User: How can a nanobody grip a surface where greasy methionine and valine side chains lie among charged and polar groups that prefer water? My target is NADH dehydrogenase [ubiquinone] 1 alpha subcomplex subunit 2.

Target sequence: MAASVVRGIGSNLAKNLREIRLHLCQTSPASQGARDFVEQHYVELKKANPTFPILIRECSGVQPKLWARSDFGKESSVALDNMNADQVAKVLETVVTS

Starting nanobody: EVQLVESGGGVVQPGGSLRLSCAASGFTVSSNAMYWYRQAAGIERELIASIIIGDITAYVDSVKGRFTISRDNSENTMYLQMNSLRAEDTGLYYCAKDKEDTPYGSITDEDDLYWGQGTLVTVSS

Backbone model:
């Protein structure tokens, strides 16, 4: 699981992106996968990408979302409702490689 | 013009199966995040399943392991396979799409979605 995230993304966050933001609710069931992803993978991912901005924003009642900003000023978001940690990791990998 | 047309609803016994279809026009199903919602009488619509880019799927706990969302690009149609149906699954089932084209999904509000007309599923003995 941790090896999967590192292998798929590695140190490559900055290749196509300038910033990612992860919005989540601390308590809601819909955000459980986002919370688990942070708990399980954030430190390892940050160590692999030490200068890349990875922002975690925790607000009561907020929908879980991954926001990604790219070179052309384009910003996209992905709803993470009801995903587990592995699915959140797969979403991040998909966004990084597109 | 975006249109979503659900079909496949009906009456089924507990433990039975149904397959719902959502025929789409005005956009490409494979290029957009899409959703299934259900609404029981007197209750707000509930998001129950989603499918996004890469065919990544998500489900609420009450349907995990019983329902499967999928899509067929050649038919421009999304499906919901419902197995092991229970009385509490009775309701109107809607497919939905973000008003902005997005393969990732960005929904936070029902007003930001296009909706189908719904198809009725009744689970009774």
């Amino acid at each position: 699981m941790a090896a999967s995230v590192v292998r798929g993304i590695g140190s490559n966050l900055a290749k196509n992106l300038r910033e990612i933001r992860l919005h989540l609710c601390q308590t809601s069931p819909a955000s459980q996968g986002a919370r688990d992803f942070v708990e399980q993978h954030y430190v390892e991912l940050k160590k692999a990408n030490p200068t890349f901005p990875i922002l975690i924003r925790e607000c009561s009642g907020v929908q879980p979302k991954l926001w990604a900003r790219s070179d052309f000023g384009k910003e996209s978001s992905v709803a993470l409702d009801n995903m587990n940690a592995d699915q959140v990791a797969k979403v991040l990998e998909t966004v990084v490689t597109s | 013009e975006v249109q979503l047309v659900e079909s496949g609803g009906g009456v089924v016994q507990p433990g039975g199966s149904l397959r719902l279809s959502c025929a789409a026009s005005g956009f490409t199903v494979s290029s957009n995040a899409m959703y299934w919602y259900r609404q029981a009488a007197g209750i707000e619509r509930e998001l129950i399943a989603s499918i996004i880019i890469g065919d990544i799927t998500a489900y609420v706990d009450s349907v995990k392991g019983r329902f499967t969302i999928s899509r067929d690009n050649s038919e421009n149609t999304m499906y919901l396979q419902m197995n092991s149906l229970r009385a509490e699954d009775t309701g109107l089932y809607y497919c939905a799409k973000d008003k902005e084209d997005t393969p990732y999904g960005s929904i936070t509000d029902e007003d930001d979605l296009y909706w189908g007309q719904g198809t009725l599923v009744t689970v009774s003995s």

Expert: It has to cover nonpolar surface while leaving polar groups with partners. Every structure and binding outcome here is computed, and none is measured. Numbering runs sequentially along each chain, without an antibody scheme.

At the start, the binder's CDR2 loop lies against target N82 and M83 and the helix bearing Q87, K90, V91 and T94. Its CDR3 loop meets the target strand at V78 and A79.

User: Is binding gained or reduced with V to I at position 29 and I to T at position 107?

Expert: Gained, in the prediction, so this mutant becomes the current lead. Binder position 29, in CDR1, makes no steady contact either way. In CDR3, I107 has a backbone hydrogen bond to target Q63, whereas T107 only grazes Q63 and K65. These contacts don't explain the gain.

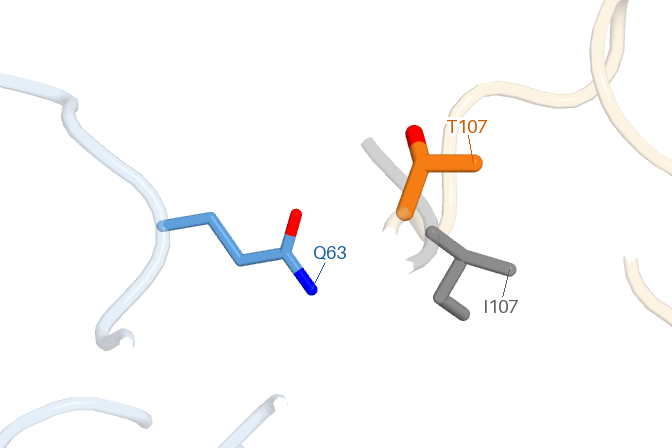
I to T at position 107 beside target Q63, with the old side chain gray, the new one orange and target residues blue. Here and below, any dashes link polar atoms that lie close in one sampled model; only those that persist from model to model count as bonds in the text.

User: Would you keep or drop the mutant with I to Y at position 52 and I to Q at position 56?

Expert: Drop it; predicted binding suffers badly. Both CDR2 isoleucines rest on target M83, and binder I56 also meets target K90 and V91. The mutant cannot be placed reliably. A bulky ring and a polar amide may suit this greasy patch poorly, though their effects can't be separated.

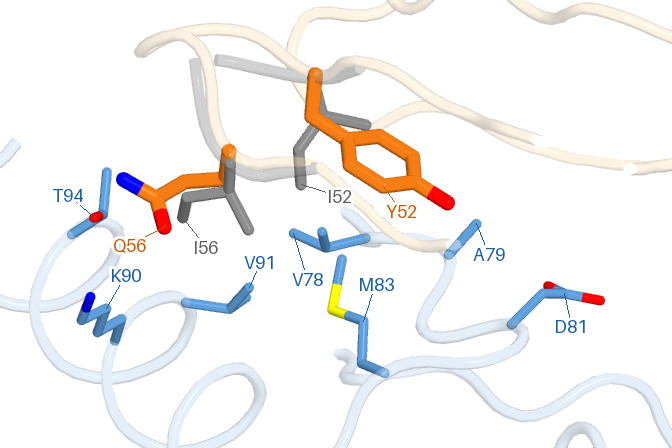
I to Y at position 52 and I to Q at position 56, laid onto the lead's pose near target M83, K90 and V91.

User: Would I to M at position 52 with T to N at position 57 be a step backward?

Expert: No, the prediction is more like standing still, and the current lead stays. Binder M52, flexible and nonpolar, still covers target M83 and also reaches A79. Binder N57 retains the hydrogen bond to target Q87, which uses the binder's backbone.

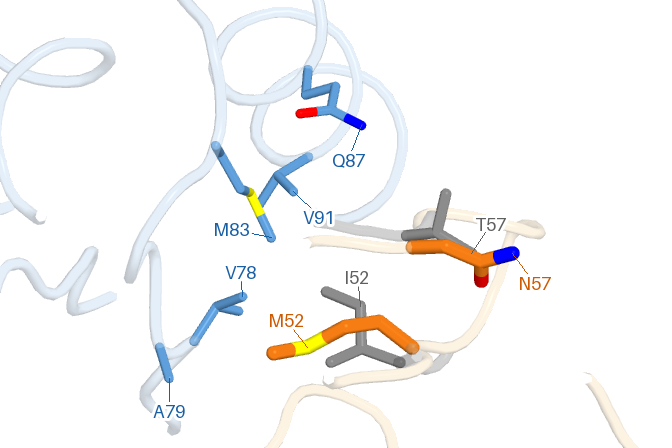
I to M at position 52 and T to N at position 57, near target A79, M83 and Q87.

User: Predict the consequence of A to S at position 58 and T to R at position 107 for target engagement.

Expert: Probably weaker engagement, so neither is kept. Binder A58, in CDR2, sits against target N82 and M83, while binder T107 only brushes the target. The mutant adds a hydroxyl and a long cationic side chain, with no dependable pose to show which matters.

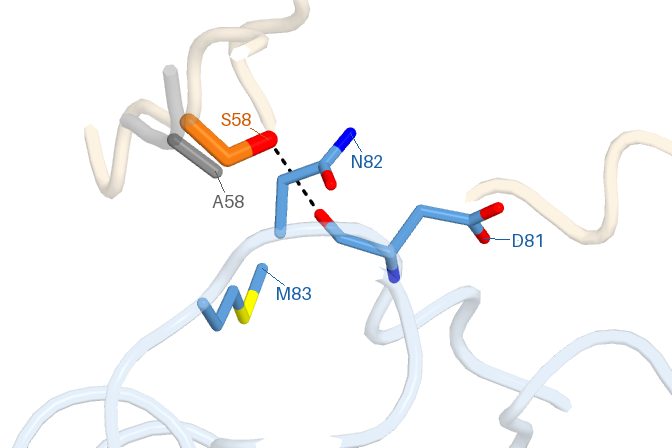
A to S at position 58, near target D81, N82 and M83.

User: With I to W at position 52 and Y to H at position 59, would the binder hold on more firmly?

Expert: No, far less firmly by prediction, and both are discarded. Binder Y59, in CDR2, hardly meets target N82, whereas binder I52 lies on target M83. Tryptophan may be too large there, but no reliable pose confirms that.

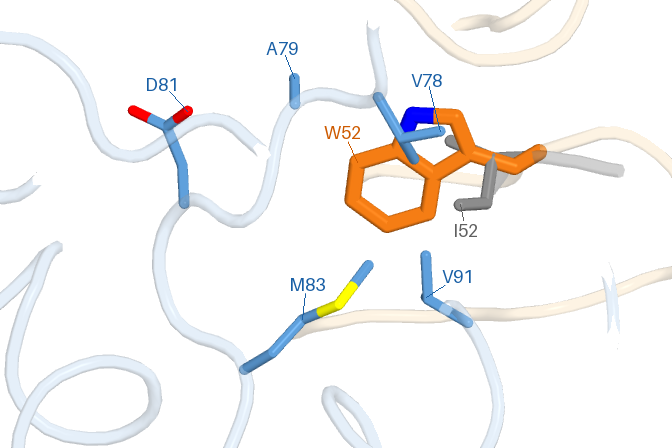
I to W at position 52, laid onto the lead's pose near target V78, M83 and V91.

User: What is the impact of I to D at position 52 and S to E at position 106 on binding strength?

Expert: Predicted strength decreases sharply, so the current lead stands. Binder I52 covers target M83, and S106 in CDR3 makes a backbone hydrogen bond to target K65. The mutant's placement is uncertain. Burying a charge against methionine is plausibly costly, though the glutamate may contribute.

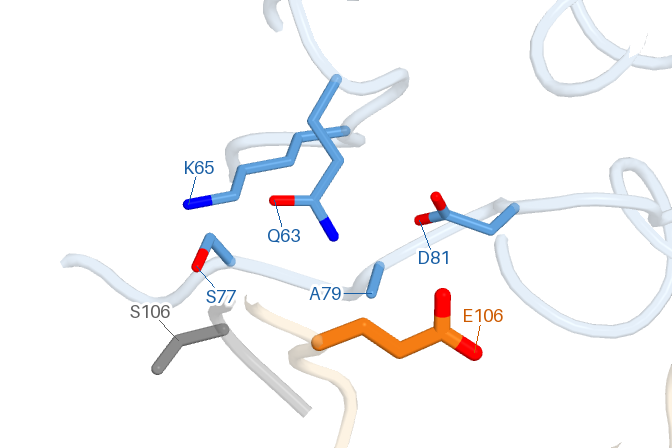
S to E at position 106, laid onto the lead's pose near target Q63, K65 and D81.

User: Is binding gained or reduced with I to V at position 56?

Expert: Reduced, as modelled, so isoleucine stays. Binder I56 spans target M83, K90 and V91. Valine is also nonpolar but one carbon smaller, which suggests that reach matters, although the mutant gives no trustworthy pose.

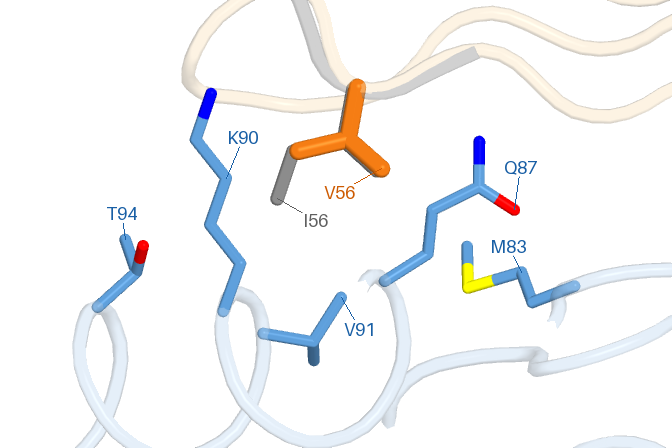
I to V at position 56, near target M83, K90 and V91.

User: Would you keep A to S at position 58 on its own?

Expert: Drop it; predicted binding suffers even without the arginine that accompanied it earlier. The pose is again uncertain. Alanine's methyl group fits against target N82 and M83, where an added hydroxyl may be awkward to accommodate.

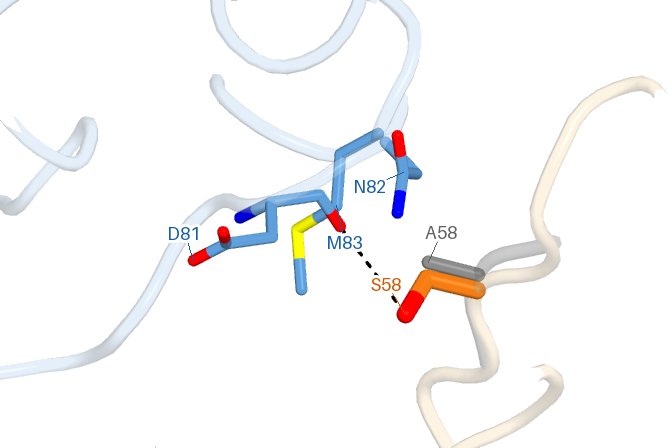
A to S at position 58, beside target D81, N82 and M83.

User: Would Y to F at position 59 be a step backward?

Expert: No, predicted binding stays about level, and the current lead is unchanged. Either ring just skims target N82, so the hydroxyl seems dispensable. Binder T108 picks up a contact with target Q63, without evident benefit.

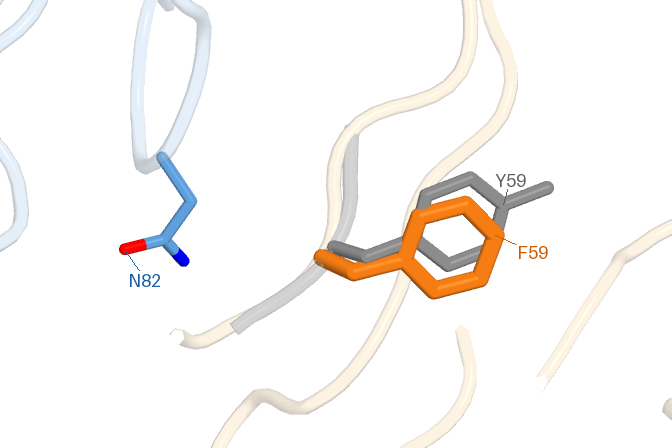
Y to F at position 59, beside target N82.

User: What would G to E at position 54 do to target engagement?

Expert: It is predicted to strengthen it, making this mutant the current lead. The CDR2 glycine has no steady contact, while glutamate lightly touches target K90 and T94. Attraction to the lysine's positive charge could help, although no salt bridge appears.

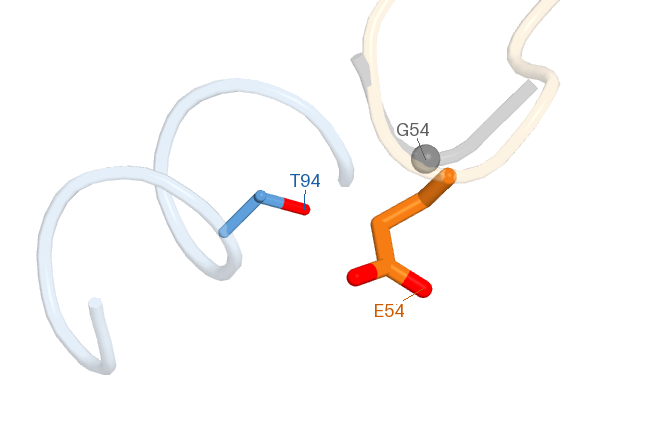
G to E at position 54, beside target T94.

User: Would the binder hold more firmly with A to S at position 58 and T to S at position 108?

Expert: No, less firmly in the prediction, so neither carries forward. Binder S58 hydrogen bonds to the backbone of target D81 and still meets N82, but leaves M83. In CDR3, S108 retains little of threonine's contact with target Q63, and binder framework L47 loses target D81. The new hydrogen bond apparently fails to repay the lost packing.

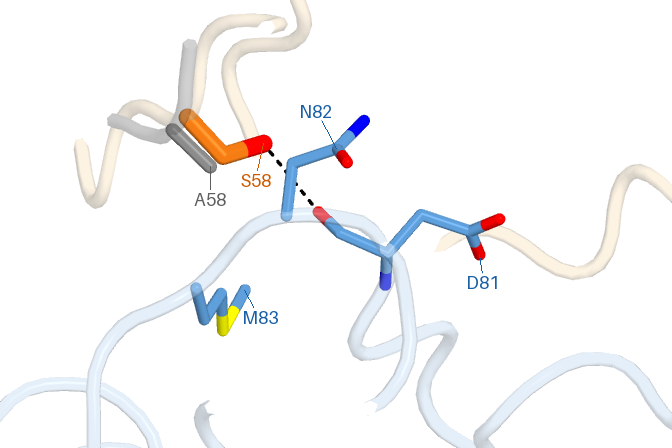
A to S at position 58, with target D81, N82 and M83.

User: How do I to T at position 52 and Y to S at position 104 affect binding strength?

Expert: Computed strength decreases greatly, and the mutant is set aside. In the current lead, Y104 of CDR3 lies against target V78 and V95, pairs backbones with A79 and hydrogen bonds to S98. Shrinking it and binder I52 probably strips nonpolar cover from both the strand and M83 of the target, though no clear pose emerges.

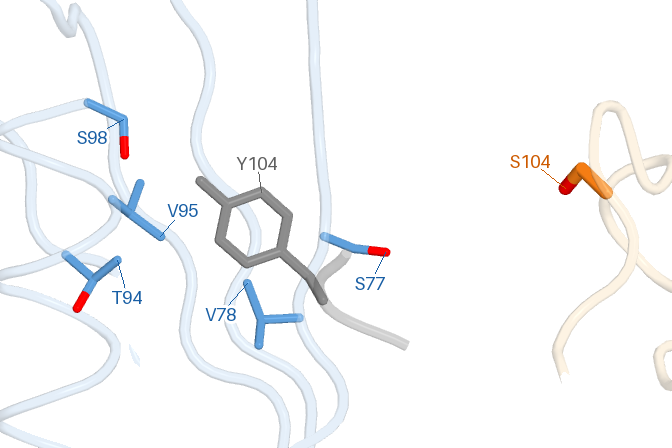
Y to S at position 104, laid onto the lead's pose near target V78, V95 and S98.

User: Is binding gained or reduced with I to L at position 53 and T to N at position 108?

Expert: A gain is predicted, and both enter the current lead. In CDR2, L53 keeps isoleucine's contact with target T94 and adds V91, perhaps because leucine branches farther from the backbone. Binder N108 stays against target Q63, while binder Y104 trades target V95 for S76. Neither substitution can take sole credit.

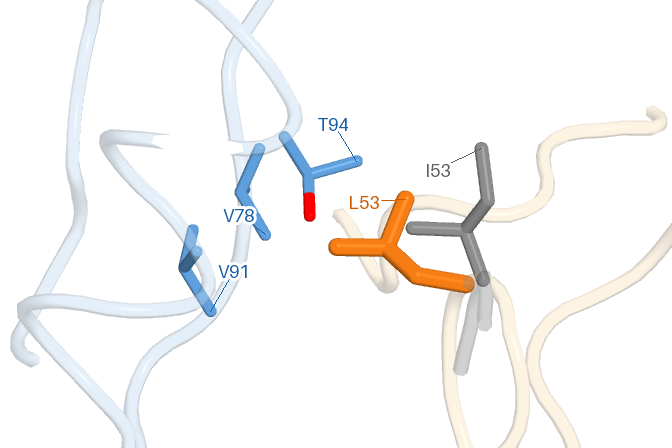
I to L at position 53, near target V78, V91 and T94.

User: Would you keep or drop L to D at position 53 with A to G at position 58?

Expert: Drop it; expected binding suffers severely, and the mutant has no convincing placement. Aspartate puts a charge where leucine meets target V91 and T94, and glycine removes the methyl group lying against target N82 and M83. Either could be damaging.

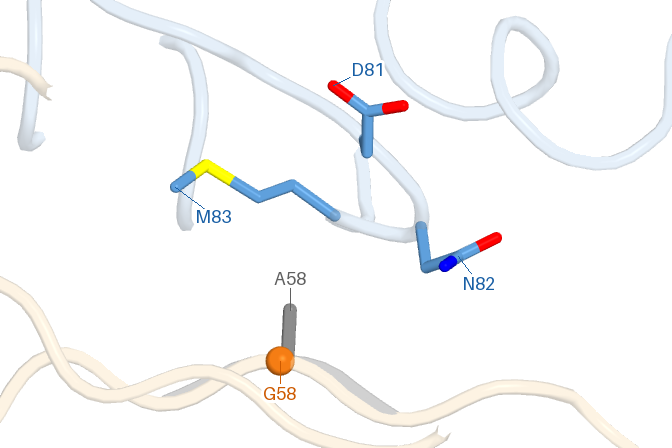
A to G at position 58, laid onto the lead's pose near target D81, N82 and M83.

User: Would I to T at position 52 with Y to V at position 59 be a step backward?

Expert: Yes, predicted binding worsens greatly, so the current lead remains. Binder T52 scarcely reaches target M83, and binder V59, like the tyrosine, only grazes target N82. Binder L53 loses target V91 and binder Y104 loses its backbone bond to target A79, although binder N108 gains target K65. Poorer packing at position 52 may loosen both loops, but the valine could share the blame.

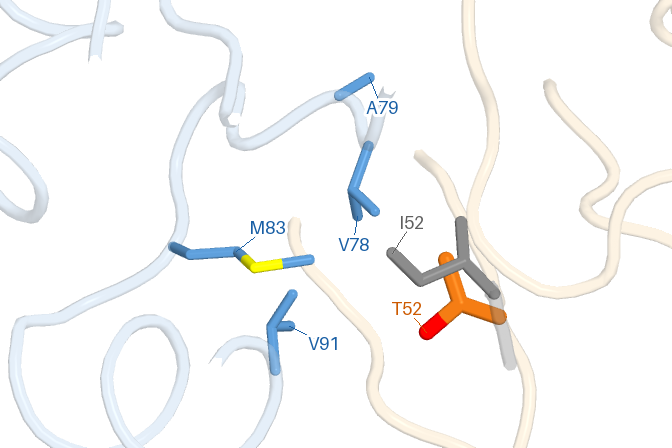
I to T at position 52, near target A79, M83 and V91.

User: Predict the consequence of T to L at position 57 for target engagement.

Expert: Stronger engagement is expected, and this becomes the current lead. The backbone hydrogen bond to target Q87 persists. Elsewhere, binder L53 gains target V78 and binder D55 forms a salt bridge with target K90, while binder I56 loses target V91. The benefit may be indirect, through a resettling of CDR2.

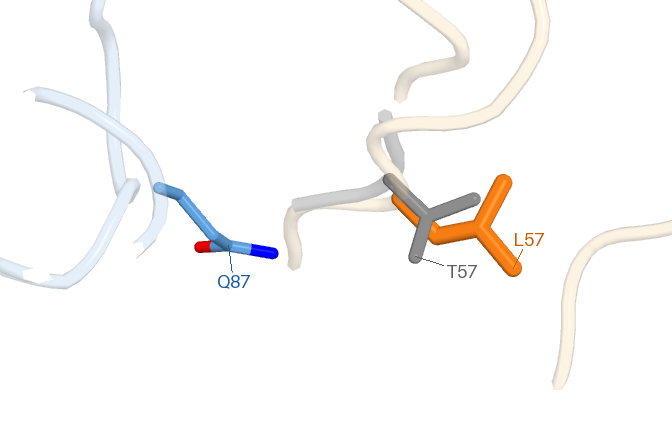
T to L at position 57, beside target Q87.

User: Which design is best overall?

Expert: That mutant, which has a confidently modelled interface and is predicted to bind far better than the start. It carries I29, L53, E54, L57, T107 and N108.

Its sequence: EVQLVESGGGVVQPGGSLRLSCAASGFTISSNAMYWYRQAAGIERELIASIILEDILAYVDSVKGRFTISRDNSENTMYLQMNSLRAEDTGLYYCAKDKEDTPYGSTNDEDDLYWGQGTLVTVSS

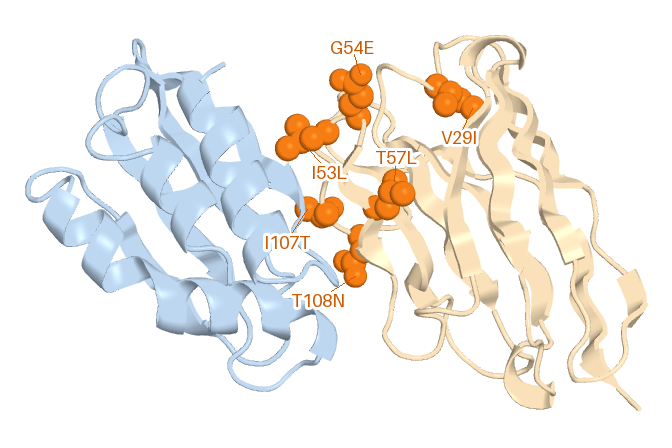
The whole final complex, with the target pale blue, the binder pale orange and side chains that differ from the start as orange spheres.

User: What does this target want from a binder?

Expert: The predictions favor aliphatic CDR2 side chains of the proper size over target V78, M83 and V91: isoleucine or perhaps methionine at binder position 52, leucine at 53, isoleucine at 56 and alanine at 58. They also favor glutamate at 54 and aspartate at 55 near target K90, and leucine at 57, whose backbone bonds to target Q87. In CDR3, the favored design lays aromatic Y104 along the target strand, pairing backbones with A79, while binder N108 makes a backbone bond to target Q63.

They argue against valine at binder position 56 and serine at 58. Less certainly, because these substitutions come in pairs, they disfavor aromatic, charged or small polar residues at 52, aspartate at 53, glutamine at 56, glycine at 58 and loss of the ring at 104.